# Swap by swap: a minibinder for Primosomal replication protein N

The target was Primosomal replication protein N: MNRLQLTASVVEREPVRYTPAGVPIAGCTLQHRTEVVEAGIARQVELTLQAVAAGEASGKLESCPMGVETLFTGFLAKKHRNARTLVFHITALQDIGKD

The starting minibinder was: DDSLFSKKTVERAKALVRSLGIFEFEAYEETDYTKEGPLDYVNFVSNEIINGETRRVFVEVFIRDGEIVGHKILIPPPR

Backbone model:
Amino acid sequence: MNRLQLTASVVEREPVRYTPAGVPIAGCTLQHRTEVVEAGIARQVELTLQAVAAGEASGKLESCPMGVETLFTGFLAKKHRNARTLVFHITALQDIGKD
Amino acid sequence: DDSLFSKKTVERAKALVRSLGIFEFEAYEETDYTKEGPLDYVNFVSNEIINGETRRVFVEVFIRDGEIVGHKILIPPPR
């Protein structure tokens, strides 16, 4: 199982690219900020994460407004086969219903 | 640096792209996972004027064992 859910906002976009087969790839940088309890201690978590979405998900990511908290679902993979950097592969997005 | 290709290989790929008449671009190192296995390439993204219109142009330069083995030009239709 390799499944990640993360509430985050898009803070930067890359130009849409295409695989050799013509599948669209949208890329972005996500910002995540939250508070968690770890070993009984509350701590602040703040990070940025490189993300991509392919095919149908790319259109949804392109339409996701900048700076708006959104629930992202996907999986983690290396940026490429020799990389130490991870990229979040987004497969689904959900609006967070807030007023 | 978390590069997929050596600087020398990337510069050779850029030279190929320039030989096609494309001089301003962004480059993205990518792996496409296919049924035949991973396919490593550099995806060059440019905006070019074609018949008076600005079009996005992609040149995908395929690399195997540090050598350029081919390229593909993709010009998607306007959005």
């Amino acid at each position: 199982m390799n499944r990640l859910q993360l509430t985050a906002s898009v803070v930067e976009r890359e130009p849409v690219r295409y695989t050799p087969a013509g599948v669209p790839i949208a890329g972005c940088t996500l910002q995540h900020r939250t508070e968690v309890v770890e070993a009984g201690i509350a701590r602040q978590v703040e990070l940025t994460l490189q993300a991509v979405a392919a095919g149908e998900a790319s259109g949804k990511l392109e339409s996701c407004p900048m700076g708006v908290e959104t629930l992202f679902t996907g999986f983690l993979a290396k940026k490429h086969r020799n990389a130490r950097t991870l990229v979040f592969h987004i497969t689904a997005l959900q609006d967070i219903g807030k007023d | 640096d978390d590069s997929l290709f050596s600087k020398k290989t990337v510069e050779r790929a850029k030279a190929l792209v320039r030989s096609l008449g494309i001089f301003e671009f962004e480059a993205y190192e990518e792996t496409d996972y296919t049924k035949e296995g991973p396919l490593d390439y550099v995806n060059f993204v440019s905006n070019e004027i074609i018949n008076g219109e600005t079009r996005r142009v992609f040149v995908e330069v395929f690399i195997r064992d540090g050598e350029i083995v081919g390229h593909k030009i993709l010009i998607p239709p306007p959005r």

All structures and binding effects here are computed predictions, not experimental measurements.

## 1. D32Q and L74I

The first variant combined D32Q with L74I and was far less likely to bind, by the model. In the starting binder, D32 rested against the target's T19 and P20, while L74 grazed target Y18. The variant could not be placed reliably on the target, so there were no new contacts to explain the drop. The starting design remained the running best.

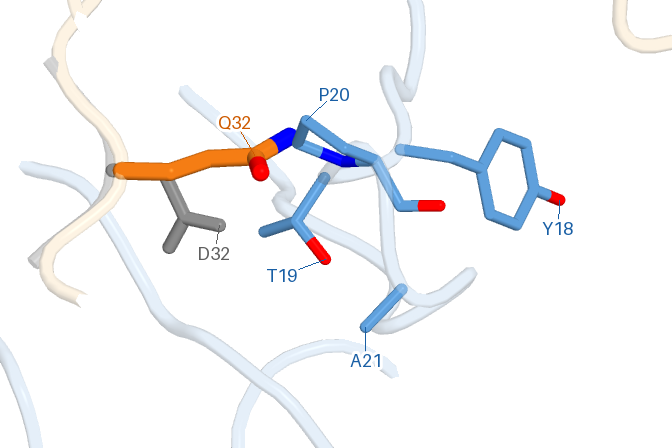
D32Q overlaid on the earlier design's pose, with the old side chain gray, the new one orange and target Y18 through A21 blue. Each close-up shows one of several predicted models, with close polar atoms joined by dashes; the description keeps to bonds found in a majority of the models.

## 2. Y28Q and N43D

Together, Y28Q and N43D were expected to help. The binder's Y28 had leaned on target R17, and its N43 had hydrogen-bonded to the backbone of target Y18. Both replacements made only light contact, though the aspartate put a negative charge near R17, a plausible attraction.

Elsewhere, binder V45 left target R17 and binder F58 left target V16. In exchange, the backbone of binder S3 hydrogen-bonded to target N82, and binder T31 met target H80 and bonded to the backbone of target R81. The benefit may have come from this wider shift. Both swaps entered the running best.

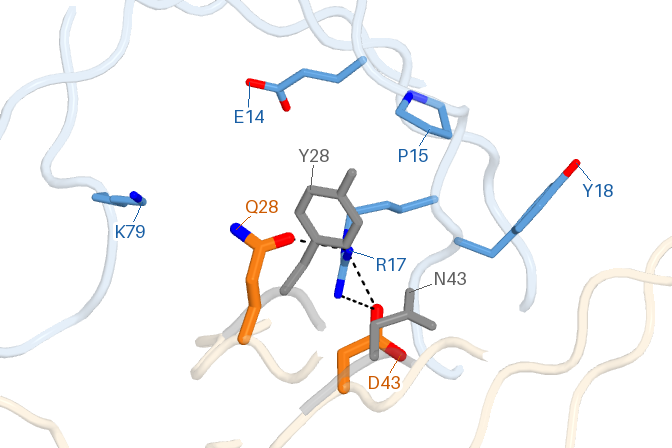
N43D and Y28Q, with target residues including R17 and Y18.

## 3. E29N and F58Q

Pairing E29N with F58Q was expected to hurt. Binder N29 sat more snugly against target H80 than the glutamate had. Binder Q58 kept the phenylalanine's contacts with target R17 and Y18 and added a hydrogen bond to the Y18 backbone. These gains did not explain the result, although a polar amide may be a poor substitute for an aromatic ring here. Neither swap was kept.

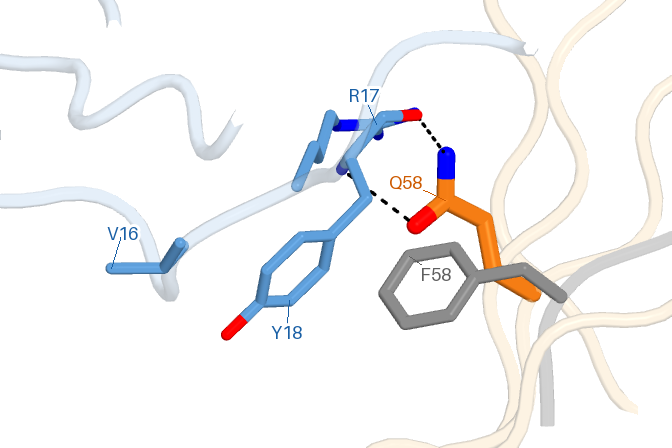
F58Q beside target V16, R17 and Y18.

## 4. D1G and K72W

With D1G and K72W, the design was less likely to bind, by the model. Binder D1 had lain along target A83, R84 and T85, hydrogen-bonding to the latter two, whereas glycine only brushed target N82. At binder position 72, tryptophan still touched target P20 but lost the lysine's hydrogen bond to its backbone. Either loss could have mattered, and the running best stood.

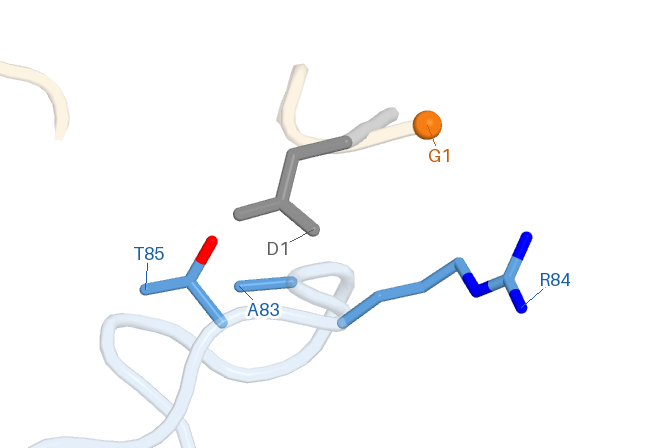
D1G with target A83, R84 and T85.

## 5. F58L and E60Y

The next pair, F58L and E60Y, was expected to hurt and was discarded. Binder E60 had touched only target P20, while tyrosine spanned Y18 through P20 and hydrogen-bonded to the target backbone. However, the smaller leucine at binder position 58 kept target Y18 but lost R17.

The salt bridge from binder E30 to target R17 also disappeared, as did the links from binder S3 to target N82 and from binder L39 to target P20. Those losses may have outweighed anything the tyrosine offered.

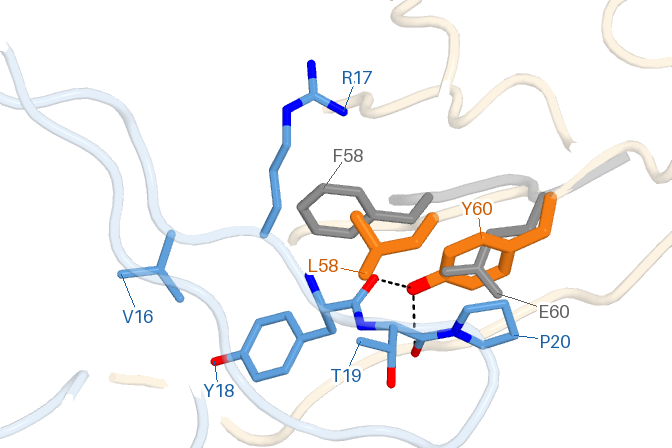
E60Y and F58L along target V16 through P20.

## 6. E29D and K72R

The variant carrying E29D and K72R was much less likely to bind, by the model. Binder E29 had only skimmed target H80, while binder K72 had hydrogen-bonded to the backbone of target P20. Both swaps preserved charge, yet no dependable bound arrangement emerged, leaving the cause unclear. Both were dropped.

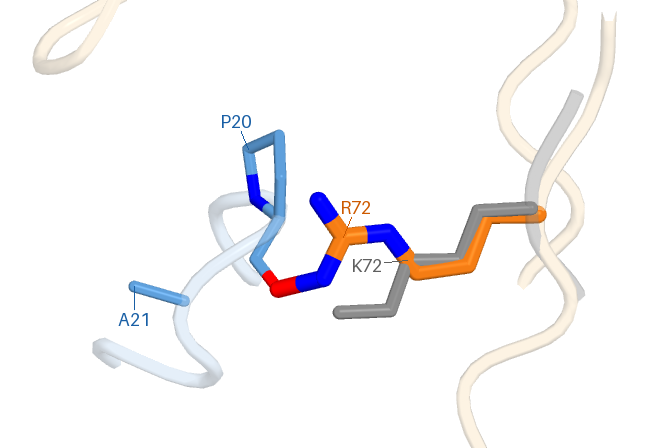
K72R near target P20 and A21.

## 7. E30N and K72G

Swapping in E30N and K72G was expected to hurt. Binder E30 had formed a salt bridge with target R17, and binder K72 had lain against target P20 and bonded to its backbone. Neither replacement held a lasting contact. Binder L39 and R56 also came away from target P20 and P15, respectively. The shorter residues probably lacked the necessary reach, and the running best was unchanged.

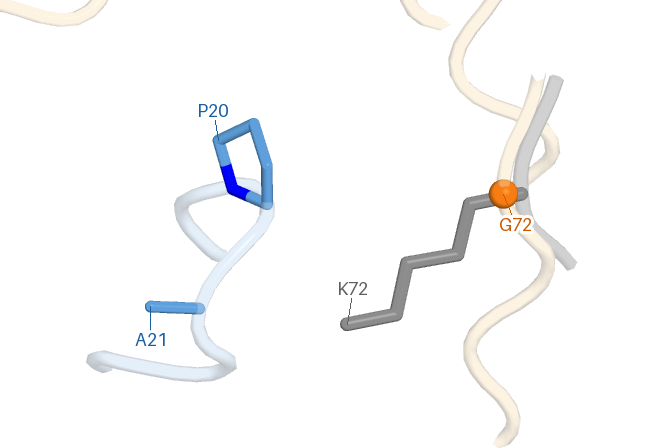
K72G with target P20 and A21.

## 8. D32E and E60F

By the model, D32E with E60F made the design more likely to bind. Binder position 32 went from resting on target P20 to lightly touching T19 through A21. At binder position 60, glutamate had reached only target P20, but phenylalanine covered Y18, T19 and P20. Aromatic rings sit well against proline and tyrosine, which suggests an explanation, although neither swap was tested alone.

The gain came despite lost contacts from binder S3, L39 and R56 to target N82, P20 and P15, respectively. This variant became the running best.

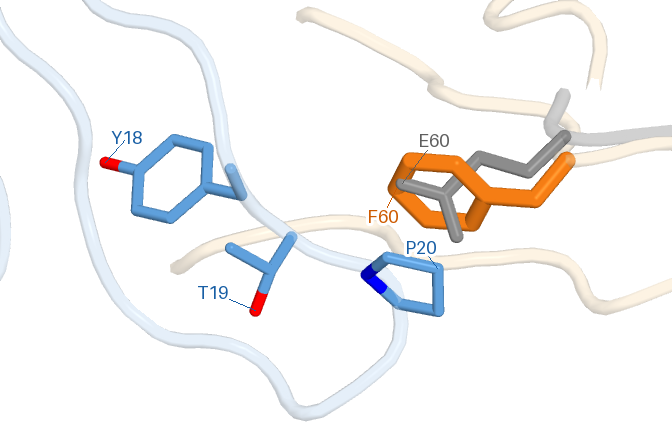
E60F beside target Y18, T19 and P20.

## 9. R56K and F58L

The combination of R56K and F58L was expected to hurt. Binder R56 had hydrogen-bonded to the backbone of target V16, whereas lysine merely grazed V16 and Y18. Leucine at binder position 58 again failed to reach target R17, and binder L74 slipped off target Y18. The hold on this target strand appeared looser, and neither swap was retained.

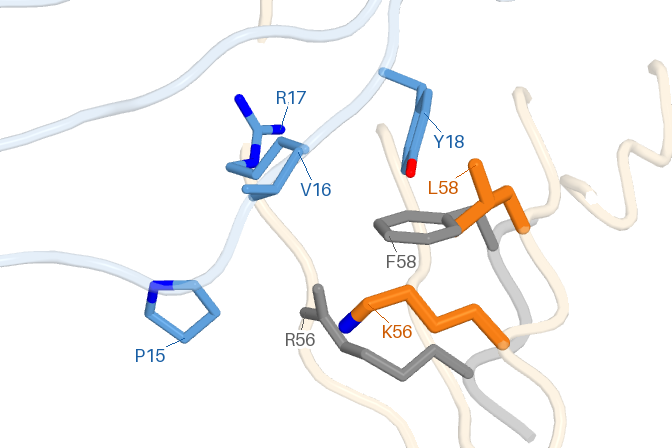
F58L and R56K along target P15 through Y18.

## 10. D2E and F58L

A variant with D2E and F58L was less likely to bind, by the model, and was set aside. Binder E2 kept the aspartate's backbone hydrogen bond to target H80 but lost its contact with target A83 and its bond to the R84 backbone. Binder L58 once more touched target Y18 without R17. That recurring pattern pointed to a role for the phenylalanine ring, though F58L always came with another swap.

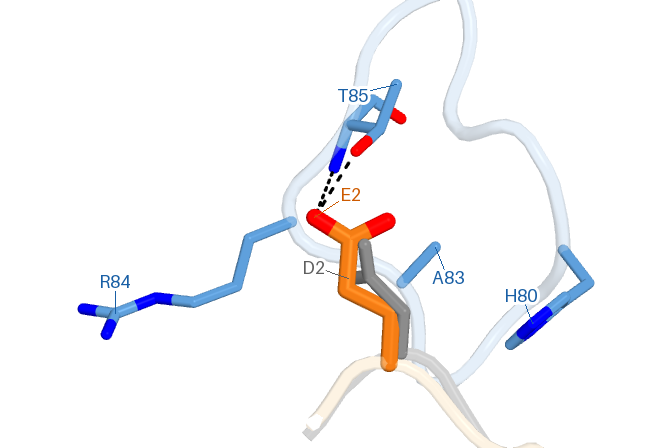
D2E with target H80, A83, R84 and T85.

## 11. E30G and Y33H

Introducing E30G and Y33H was expected to make little difference. By now, binder E30 only skimmed target R17, K79 and H80, and binder Y33 only brushed target R81. Their replacements made no stable contact, but there was probably little to lose. Binder E32 gained contacts with target P20 and A21, perhaps offsetting those that binder L4 and T31 lost along target H80 through N82. The running best stayed in place.

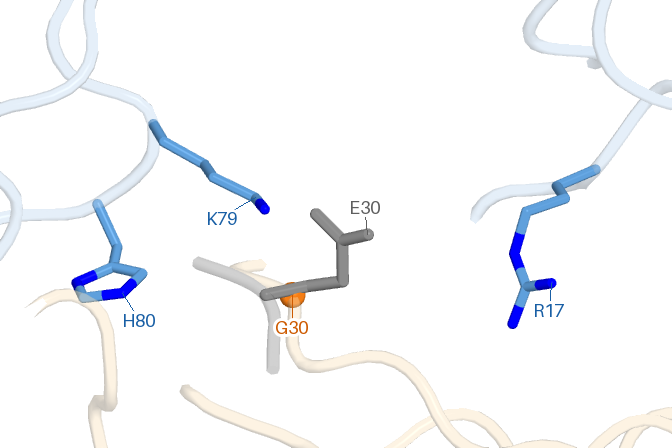
E30G near target R17, K79 and H80.

## 12. E32K and P38E

With E32K and P38E, the design was about as likely to bind as before, by the model. Binder position 32 stayed at the fringe, near target A21, despite its reversed charge. Binder E38 kept the proline's contact with target R81 and added a salt bridge to it. Such pairs often yield little when water competes for the charges, which may have applied here. Neither swap was carried forward.

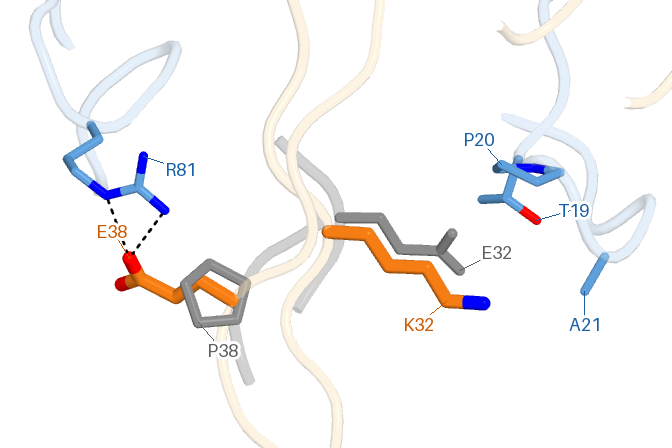
P38E and E32K with target T19, P20, A21 and R81.

## 13. S3D and E30Q

The swaps S3D and E30Q were expected to be roughly neutral. Binder position 3 grazed target H80 and N82 both before and after. Binder position 30 lost a faint touch on target R17 while staying near K79 and H80. Charge seemed to matter little at such loose contacts, and the running best held.

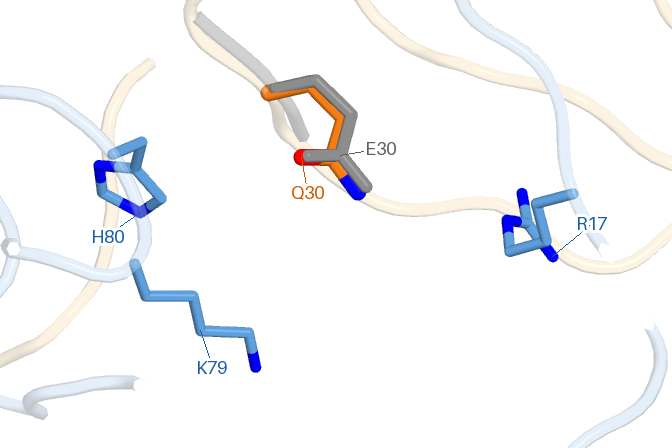
E30Q beside target R17, K79 and H80.

## 14. Y41L and P76I

By the model, Y41L plus P76I left the design less likely to bind. Binder Y41 had pressed against target P20, which leucine scarcely reached. Binder I76 preserved the proline's contact with target Y18, but the salt bridge from binder R79 to target E62 vanished. Removing a ring beside P20 or loosening the binder's proline-rich tail could each have contributed. Both swaps were dropped.

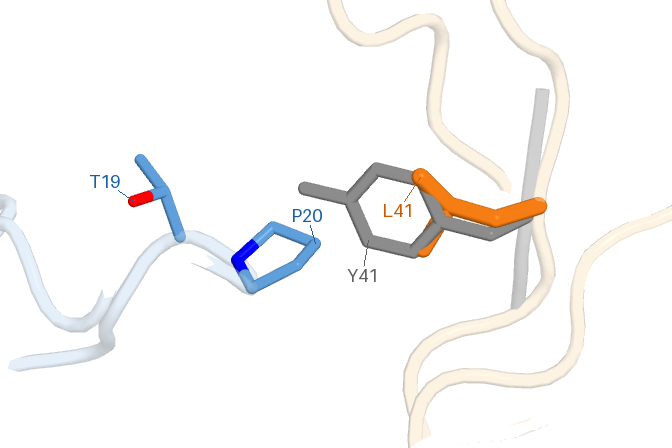
Y41L with target T19 and P20.

## 15. L4Q and Y41W

Combining L4Q with Y41W was expected to hurt. Binder Q4 retained the leucine's contacts with target H80 and N82 and added a hydrogen bond to the R81 backbone. Binder W41, like the tyrosine, lay against target P20. Binder D2 did lose its bond to the backbone of target R84, but the contacts otherwise offered little explanation. The variant was not kept.

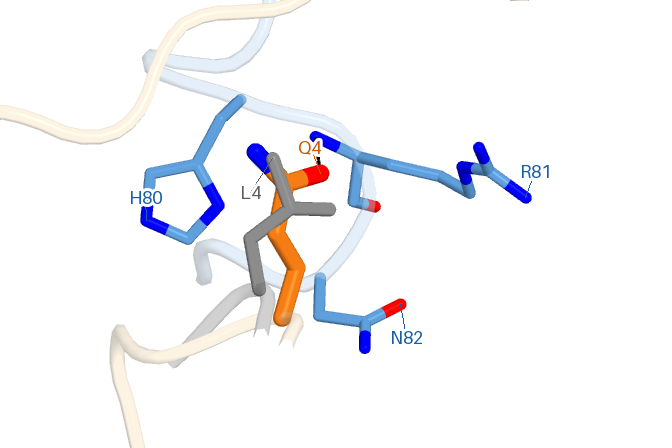
L4Q near target H80, R81 and N82.

## 16. F60L and K72V

The F60L and K72V variant was less likely to bind, by the model. Where binder F60 had covered target Y18 through P20, leucine reached only P20. Valine at binder position 72, short and unable to hydrogen-bond through its side chain, lost the lysine's hold on that proline. Binder E32 settled against target P20, but binder L74 left target Y18. Thinner coverage of this patch was the likely cost, and the running best stood.

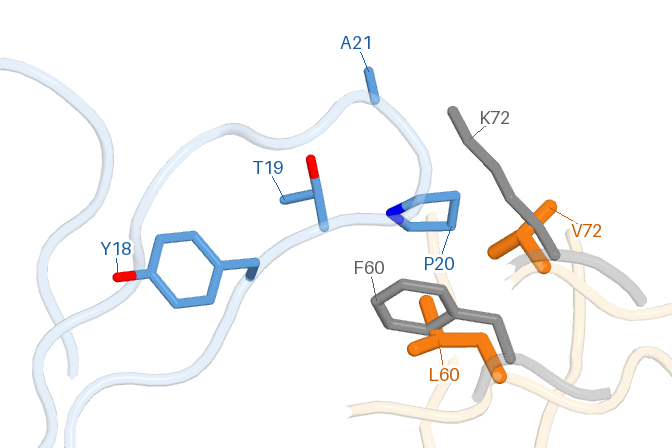
F60L and K72V along target Y18 through A21.

## 17. D2L and E30V

Together, D2L and E30V were expected to help. Binder D2 had touched target A83 and hydrogen-bonded with H80 and R84, while leucine nestled against target N82 instead. Binder D1 took over the contacts with A83 and the R84 backbone. Binder S3 regained its backbone bond to N82, although binder L4 lost touch with that residue.

Binder V30, like the glutamate, only skimmed the target. A better-seated binder N-terminus was therefore a plausible explanation, though valine's preference for strands may also have contributed. Both swaps joined the running best.

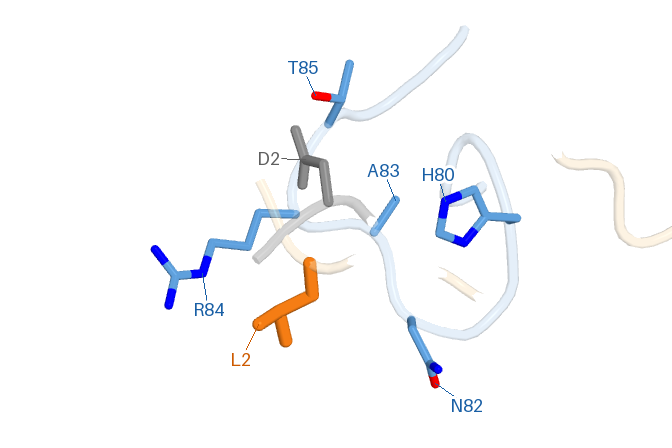
D2L with target H80 and N82 through T85.

## What this target wants from a binder

The best design overall came from variant 17 and carried D2L, Y28Q, E30V, D32E, N43D and E60F. By the model, it was far more likely to bind than the starting design, and its interface was predicted with confidence.

Its sequence was: DLSLFSKKTVERAKALVRSLGIFEFEAQEVTEYTKEGPLDYVDFVSNEIINGETRRVFVFVFIRDGEIVGHKILIPPPR

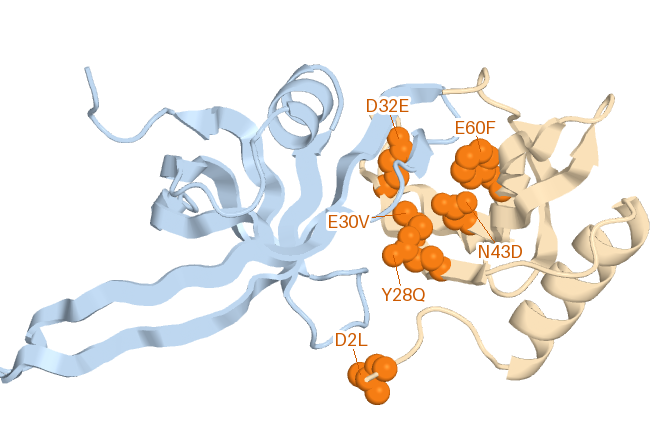
The whole final complex, with the target pale blue, the binder pale orange and the side chains that differ from the start as orange spheres.

The predictions favored an aromatic surface over target R17 through P20. Binder F58 covered R17 and Y18, binder F60 spanned Y18 through P20, and binder Y41 and F62 met P20. The binder's L74 and P76 added nonpolar contact with target Y18.

Around that patch, the favored design placed polar side chains with specific partners. Binder R56 and K72 were long hydrogen-bond donors to the backbone of target V16 and P20, respectively. Target R17 received a hydrogen bond from binder Q28 and a salt bridge from binder D43. Further salt bridges joined binder D40 to target R81 and binder R79 to target E62.

Along the target loop from H80 to T85, the predictions favored a closely fitted binder N-terminus, with an aspartate at position 1 for hydrogen bonding and leucines at positions 2 and 4. Binder S3 and T31 supplied further hydrogen bonds.

Because swaps came in pairs, lessons about single positions remain inferences. Still, the predictions argued against removing the rings at binder positions 58 and 60, replacing K72 or Y41 even with similar residues, or trimming D1 to glycine. They also gave no reason to chase an extra hydrogen bond or salt bridge for its own sake, since several variants gained one without becoming more likely to bind.